# Shaping a Minibinder for an Exo70 Protein

The target was an Exo70 family protein, a subunit of the exocyst, from a flowering plant of the Pentapetalae. Its binding site was largely helical, mixing nonpolar side chains with polar and charged ones.

Target sequence, possibly a single domain: MADLRSIAECTISSGYAKECVSIYKIIRQSIVDEGVYHLGVEKLSSSQLNKMDWEVLESKIKNWLDTVKISMRTLFTGEKILCDHVFASSDSIRESCFTEISKQGATILFSFPEVVAKSKKSPEKIFRVLDIYTAISENWPEIESIFSFESTASVRYQAITSLIRLK

Starting binder, 81 residues long: DDDDDDDDRKRVKRIIGRLAKLLKKNASNPKAQKKLLKHFKKLLKRILKKHDDEDNEEFRAVLEKLIAFFDKFEEELEAIN

Here is the predicted structure of the unmutated complex.
């Protein structure tokens, strides 16, 4: 933590700030995106979801319920703490970096309830859809805190829109 | 030699810019990103050694900080795999 902040501060004063910040964002984004992928979440289309056997879809829903919790508590919270440490001296760089690092992975994570919400309703899905609704509701304080920046507002709206549609 | 220092400062900027593009291309391949960091770090170390006997402490310190910066990211990429 402190070593990265010290290096970033020195490099910014050296004239390579733009380049170093760019590399930091790219590497951290890769790490965050790999984290979401390793937790088993990938972007699905409505067509892919509608073609799934129920057993497969239920397994993906159960995995997503665990993944959203882990992602809020560790992955995205950890990234926000890291950005706060590395760019403690610049609010604008800190916001820009966190947004560029985390927004894509968060968008993928919250795309799953959107696709489920748009899928055909059926009796076997009712309780699992309720589980997704409950998970977003229970994690909402963390979602709001982690993605509090205006530049990440689309993540908050994605989650809220899903709540409305899943009702 | 001031002209040589200016050329190498521009070369460092190009090295870092090129590295950023290649890292983005390999966003889903941490092993490739780690190899890229190692390779580009070697380029910076060659420039650092070229300036080993010069009085330009400021440029040498920047090069050392950049190398440490790349070392830290190699370490982080190793930890996720």
């Amino acid at each position: 933590m402190a070593d990265l902040r010290s290096i970033a501060e020195c490099t910014i004063s050296s004239g390579y700030a733009k380049e170093c910040v760019s590399i930091y964002k790219i590497i951290r984004q890769s790490i965050v995106d790999e984290g979401v992928y390793h937790l088993g979440v990938e972007k699905l289309s409505s067509s892919q979801l509608n073609k799934m056997d129920w057993e497969v879809l239920e397994s993906k829903i159960k995995n997503w319920l665990d993944t959203v919790k882990i992602s809020m508590r560790t992955l995205f919270t950890g990234e926000k703490i890291l950005c706060d440490h590395v760019f403690a001296s610049s609010d604008s760089i800190r916001e820009s970096c966190f947004t560029e690092i985390s927004k894509q992975g968060a968008t993928i994570l919250f795309s799953f309830p959107e696709v489920v919400a748009k899928s055909k309703k059926s009796p076997e899905k009712i309780f699992r859809v309720l589980d997704i609704y409950t998970a977003i509701s229970e994690n909402w304080p963390e979602i709001e805190s982690i993605f509090s920046f205006e530049s990440t507002a689309s993540v908050r709206y994605q989650a809220i829109t899903s709540l409305i549609r899943l009702k | 030699d001031d002209d040589d220092d200016d050329d190498d400062r521009k070369r460092v900027k190009r090295i870092i810019g090129r590295l950023a593009k290649l890292l983005k291309k390999n966003a889903s391949n941490p092993k490739a990103q780690k190899k890229l960091l190692k390779h580009f770090k070697k380029l910076l170390k060659r420039i650092l050694k070229k300036h080993d006997d010069e009085d330009n402490e400021e440029f040498r310190a920047v090069l050392e900080k950049l190398i440490a910066f790349f070392d830290k990211f190699e370490e982080e990429l190793e930890a996720i795999n």

Binding was never measured, and every structure and outcome here was computed. Each round altered the parent, the best binder up to that point.

## Helix 3 and the contacts around target I26

Round 1 changed E to Y at position 76 and L to S at position 77. E76 had formed a salt bridge with target R28, and L77 had rested against target I27. Taken together, the substitutions appeared to strongly disfavor predicted binding. Y76 reached target M1, L4 and L82, while S77 hydrogen-bonded to target R28, probably a poor exchange for a charge pair and a hydrophobic contact.

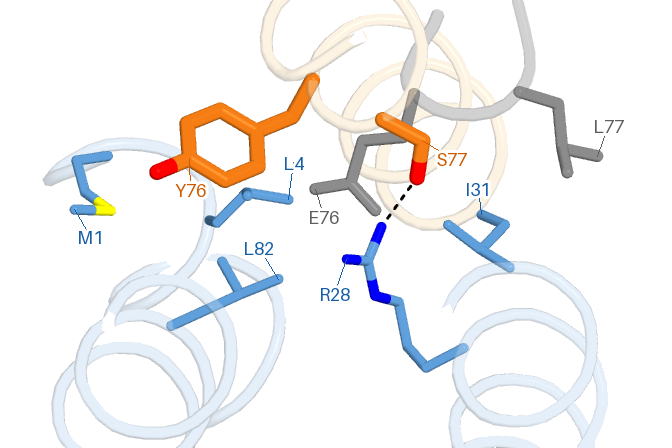
E to Y at position 76 and L to S at position 77 near target M1, L4 and R28, with old side chains gray, new ones orange and target residues blue. Each close-up shows one of several predicted models, with close polar atoms joined by dashes; the discussion ignores those that don't recur across predictions.

Round 2 changed A to W at position 20, which had grazed target S22, I23 and I26, and E to Q at position 76, the partner of target R28. According to the model, the pair likely diminished binding greatly. W20 lay against target S22 and I26, but binder I16 lost target I23. Q76 kept only a hydrogen bond to target R28. Either added bulk or lost charge could have been responsible.

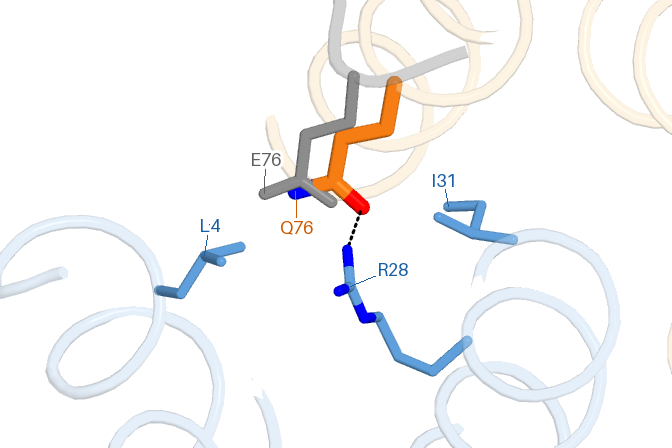
E to Q at position 76, with target L4, R28 and I31.

Round 3 changed A to L at position 27 and A to Q at position 68. A27, in a loop, had made a backbone hydrogen bond to target S30, and A68 had brushed target I7. With both applied, predicted binding went up, and this design became the parent. L27 kept the hydrogen bond and added packing against target Q29. Q68 found no stable partner, making leucine the likelier contributor, although neither was tested alone.

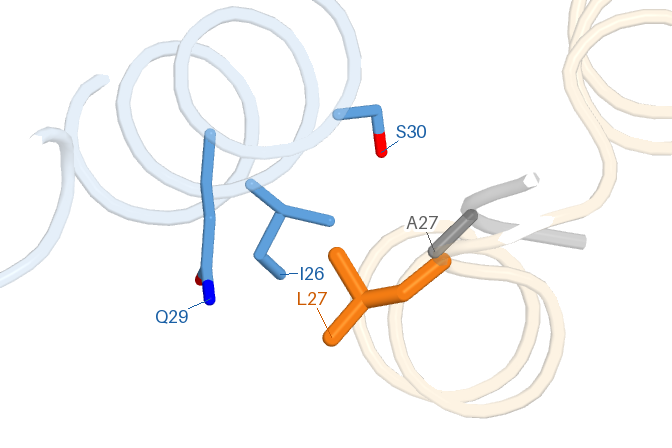
A to L at position 27, with target I26, Q29 and S30.

Round 4 changed K to Q at position 24, which had leaned on target I26. On its own, the substitution appeared neutral in the model and was not kept. Glutamine made the same contact, suggesting that this packing needed no charge.

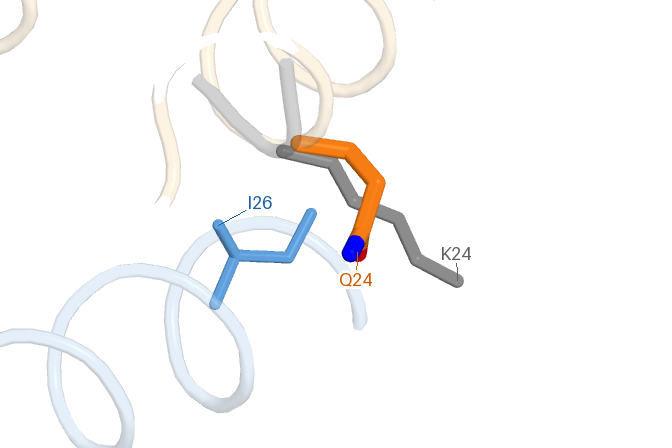
K to Q at position 24, beside target I26.

## Helices 1 and 3, from target Y16 to E34

Round 5 changed K to Y at position 13, which had lain against target Y16 and E19, and E to V at position 76, the partner of target R28. The model indicated that binding likely fell sharply. Y13 retained both contacts, while V76 touched target I31 but could form no salt bridge. That loss was again a plausible cause.

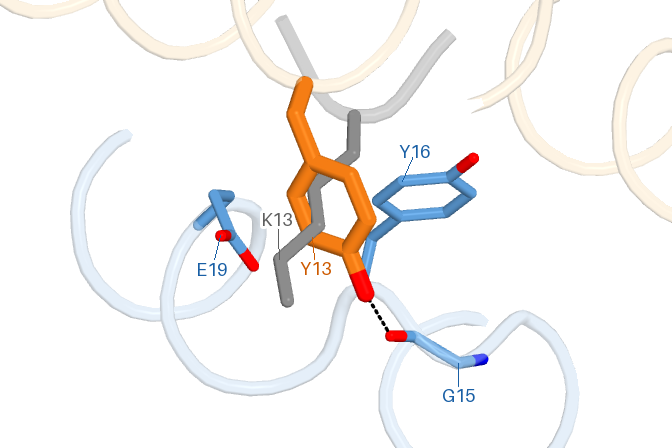
K to Y at position 13, with target G15, Y16 and E19.

Round 6 changed K to N at position 13, beside target Y16 and E19, and I to L at position 80, which had contacted target I31 and E34. With these applied, predicted binding went down. L80 kept its partners, but N13 scarcely reached its own, suggesting that lysine's length mattered.

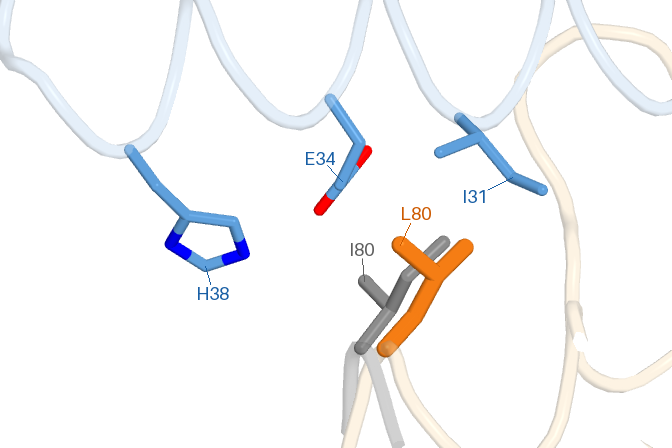
I to L at position 80, with target I31, E34 and H38.

Round 7 changed R to L at position 9 and K to R at position 24. R9 had made a backbone hydrogen bond to target Y16, and K24 had touched target I26. Together, the substitutions appeared to disfavor modelled binding. R24 preserved its contact, whereas L9 replaced the hydrogen bond with packing against target Y16, possibly the costlier change.

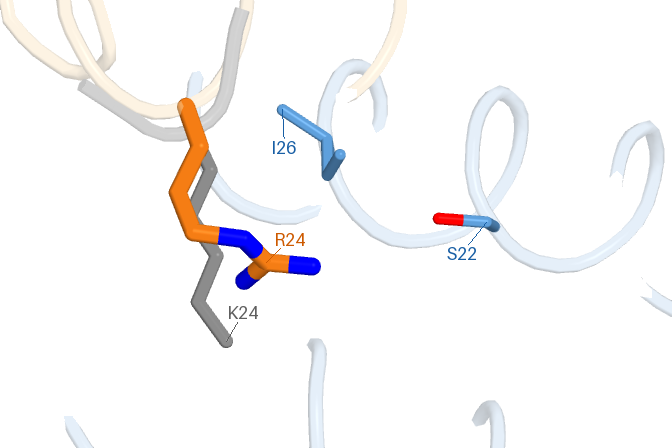
K to R at position 24, with target S22 and I26.

Round 8 changed L to I at position 66, which in the parent had only skimmed target C20. From what the model showed, this likely enhanced binding, and it was carried forward. I66 settled against target Y16 and C20, and binder K13 gained a hydrogen bond to the backbone of target G15, although some other contacts disappeared. Isoleucine branches closer to the backbone than leucine does, a shape that probably fitted this patch better.

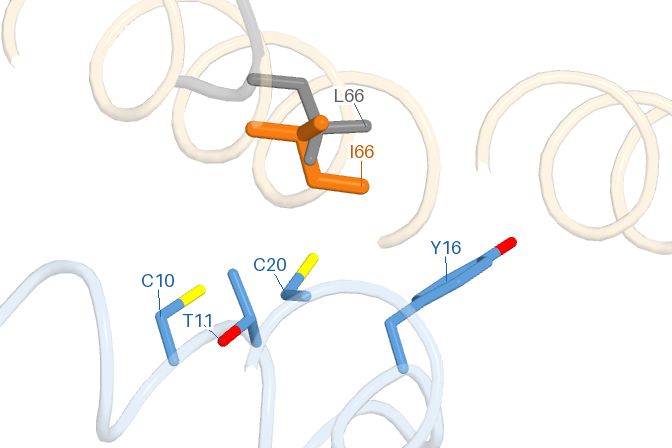
L to I at position 66, with target C10, T11, Y16 and C20.

Round 9 changed K to L at position 13, which had engaged target G15, Y16 and E19, and L to R at position 77, which had covered target I27. With both in place, predicted binding dropped steeply. L13 kept the packing but lost the hydrogen bond, and R77 shifted to target S30 and I31. Removing a positive charge near target E19 and introducing one near nonpolar residues may both have hurt.

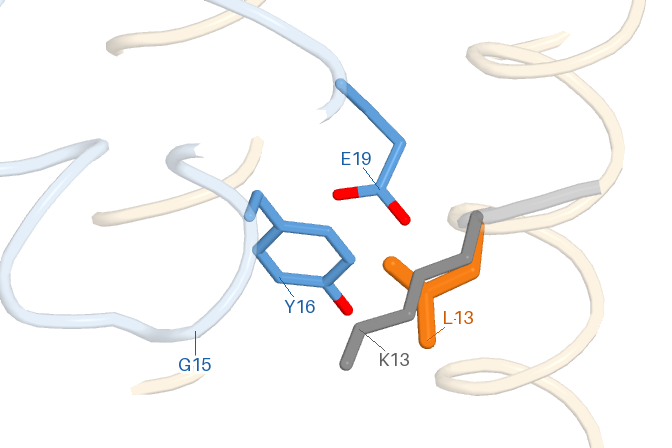
K to L at position 13, with target G15, Y16 and E19.

Round 10 changed V to Y at position 62, which had nestled against target C10, S14 and Y16. Taken alone, the substitution appeared to strongly disfavor predicted binding. Y62 lost target Y16, binder K13 lost its hydrogen bond, and binder F69 lost target C20. Despite gains elsewhere, the ring was probably too large for valine's place.

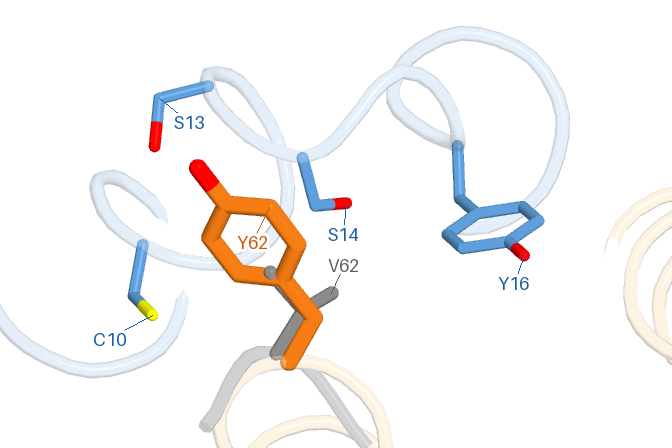
V to Y at position 62, with target C10, S13, S14 and Y16.

## The loop and the surfaces facing target I7 and I23

Round 11 changed S to Q at position 28, a loop residue that had hardly reached target E34. The model suggested that this likely had no effect on binding, and the parent stayed. Q28 made no lasting target contact, consistent with a peripheral position.

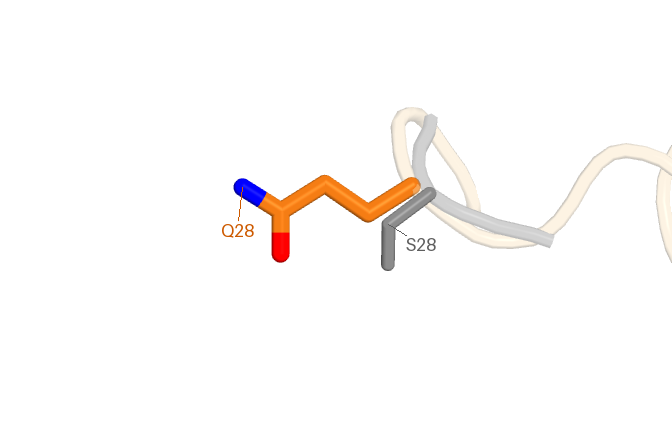
S to Q at position 28, with no target residue near enough to show.

Round 12 changed F to I at position 69 and E to I at position 75. F69 had spanned target L4, I7, A8, C20 and Y24, while E75 had grazed target M1. Once both were applied, predicted binding went down. I69 retained only target I7, I75 had no steady partner, and binder K13 lost its hydrogen bond. The contacts did not establish which substitution was responsible.

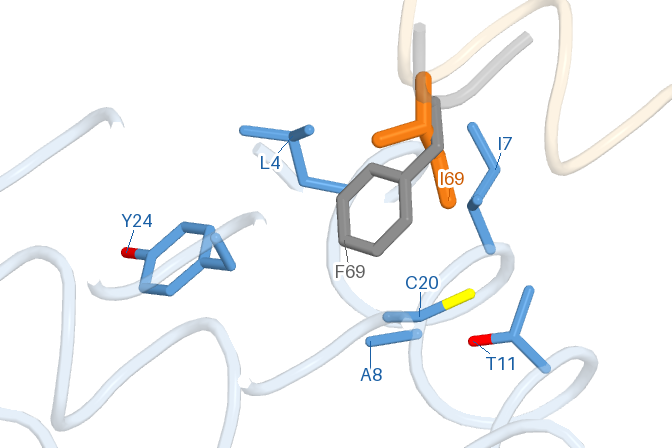
F to I at position 69, with target L4, I7, A8, C20 and Y24.

Round 13 changed L to R at position 37, which had brushed target I27, and K to E at position 72, which had rested on target M1 and L4. As a pair, they appeared highly unfavorable in the model. R37 remained marginal, E72 sat near target D3, and binder L23 lost target I23 and I27. Repulsion between the acidic residues and disturbed packing were both plausible causes.

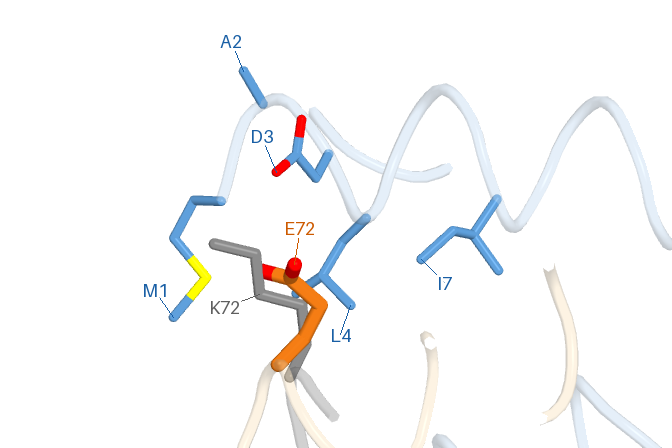
K to E at position 72, with target M1, D3 and L4.

Round 14 changed K to Q at position 13, the partner of target G15, Y16 and E19, and L to K at position 19, which had contacted target I23. By the model's account, binding was likely much diminished. Q13 preserved lysine's contacts without its charge, while K19 left the target. Losing leucine's hydrophobic contact may have mattered most, even though other binder residues met target I23.

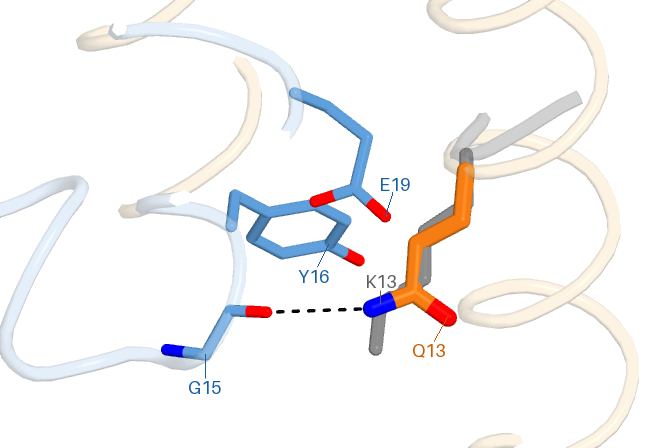
K to Q at position 13, with target G15, Y16 and E19.

Round 15 changed F to H at position 70, which had lightly touched target I23. With this substitution, predicted binding fell. H70 made no stable target contact, and binder K72 gained a salt bridge with target D3. These contacts explained little; perhaps the more polar ring supported the binder's own core less well.

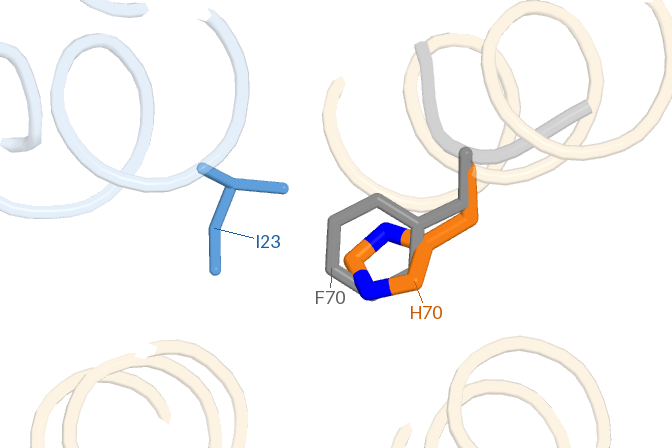
F to H at position 70, beside target I23.

Round 16 changed I to V at position 16, which had touched target E19 and I23, and F to L at position 69, which had spanned target L4, I7, A8, C20 and Y24. Taken together, they appeared to favor predicted binding and were kept. V16 held both partners, while L69 retained only target I7. Binder R9, Q33 and V62 gained contacts with target Y16, I27 and T11, respectively, so the smaller side chains may have let the helices settle differently. Isoleucine had lost the same contacts at position 69 in round 12, so that loss alone could not explain the outcomes.

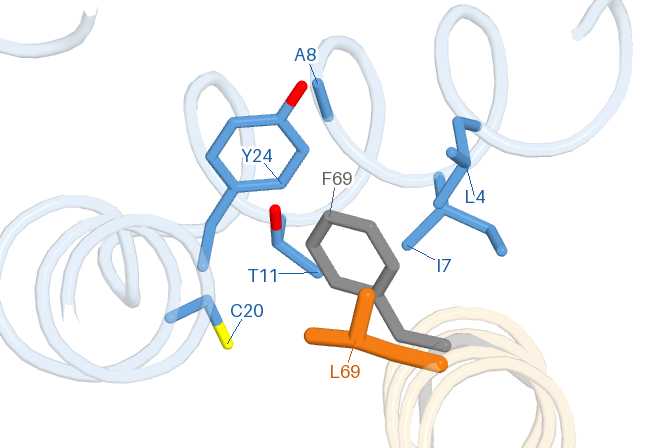
F to L at position 69, with target L4, I7, A8, C20 and Y24.

## The interface as a whole

Round 16 gave the best design, predicted to bind far better than the start. It carried V16, L27, I66, Q68 and L69 as its new residues.

Final binder: DDDDDDDDRKRVKRIVGRLAKLLKKNLSNPKAQKKLLKHFKKLLKRILKKHDDEDNEEFRAVLEKIIQLFDKFEEELEAIN

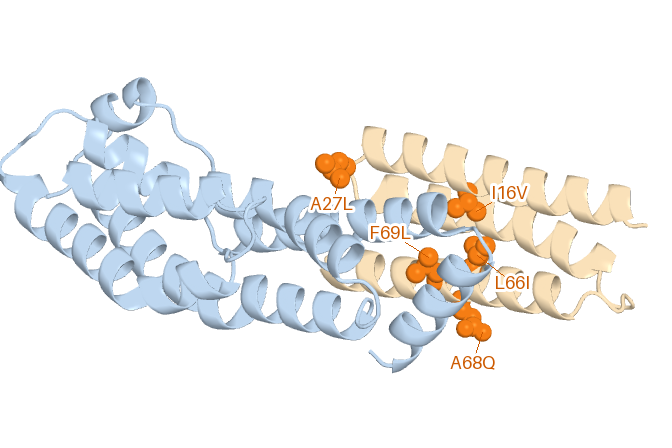
The final complex, with the target pale blue, the binder pale orange and side chains that differ from the start shown as orange spheres.

The predictions favored a hydrophobic face, with binder V16, L19, L23, F73 and L77 covering target I23 and I27. Beside target Y16 they preferred compact, branched side chains, V62 and I66, each supported by a single substitution. Binder L27 against target Q29 and L69 against target I7 were favored only within pairs of substitutions, as was V16.

Among polar residues, the predictions favored keeping binder K13 beside target G15 and E19, and binder E76 opposite target R28. Every design replacing either fared worse, although each also carried a second substitution. The predictions argued against a bulky ring at binder position 62 and histidine at 70 and, less certainly, against charged residues at 19, 37 or 77 and an acidic residue at 72.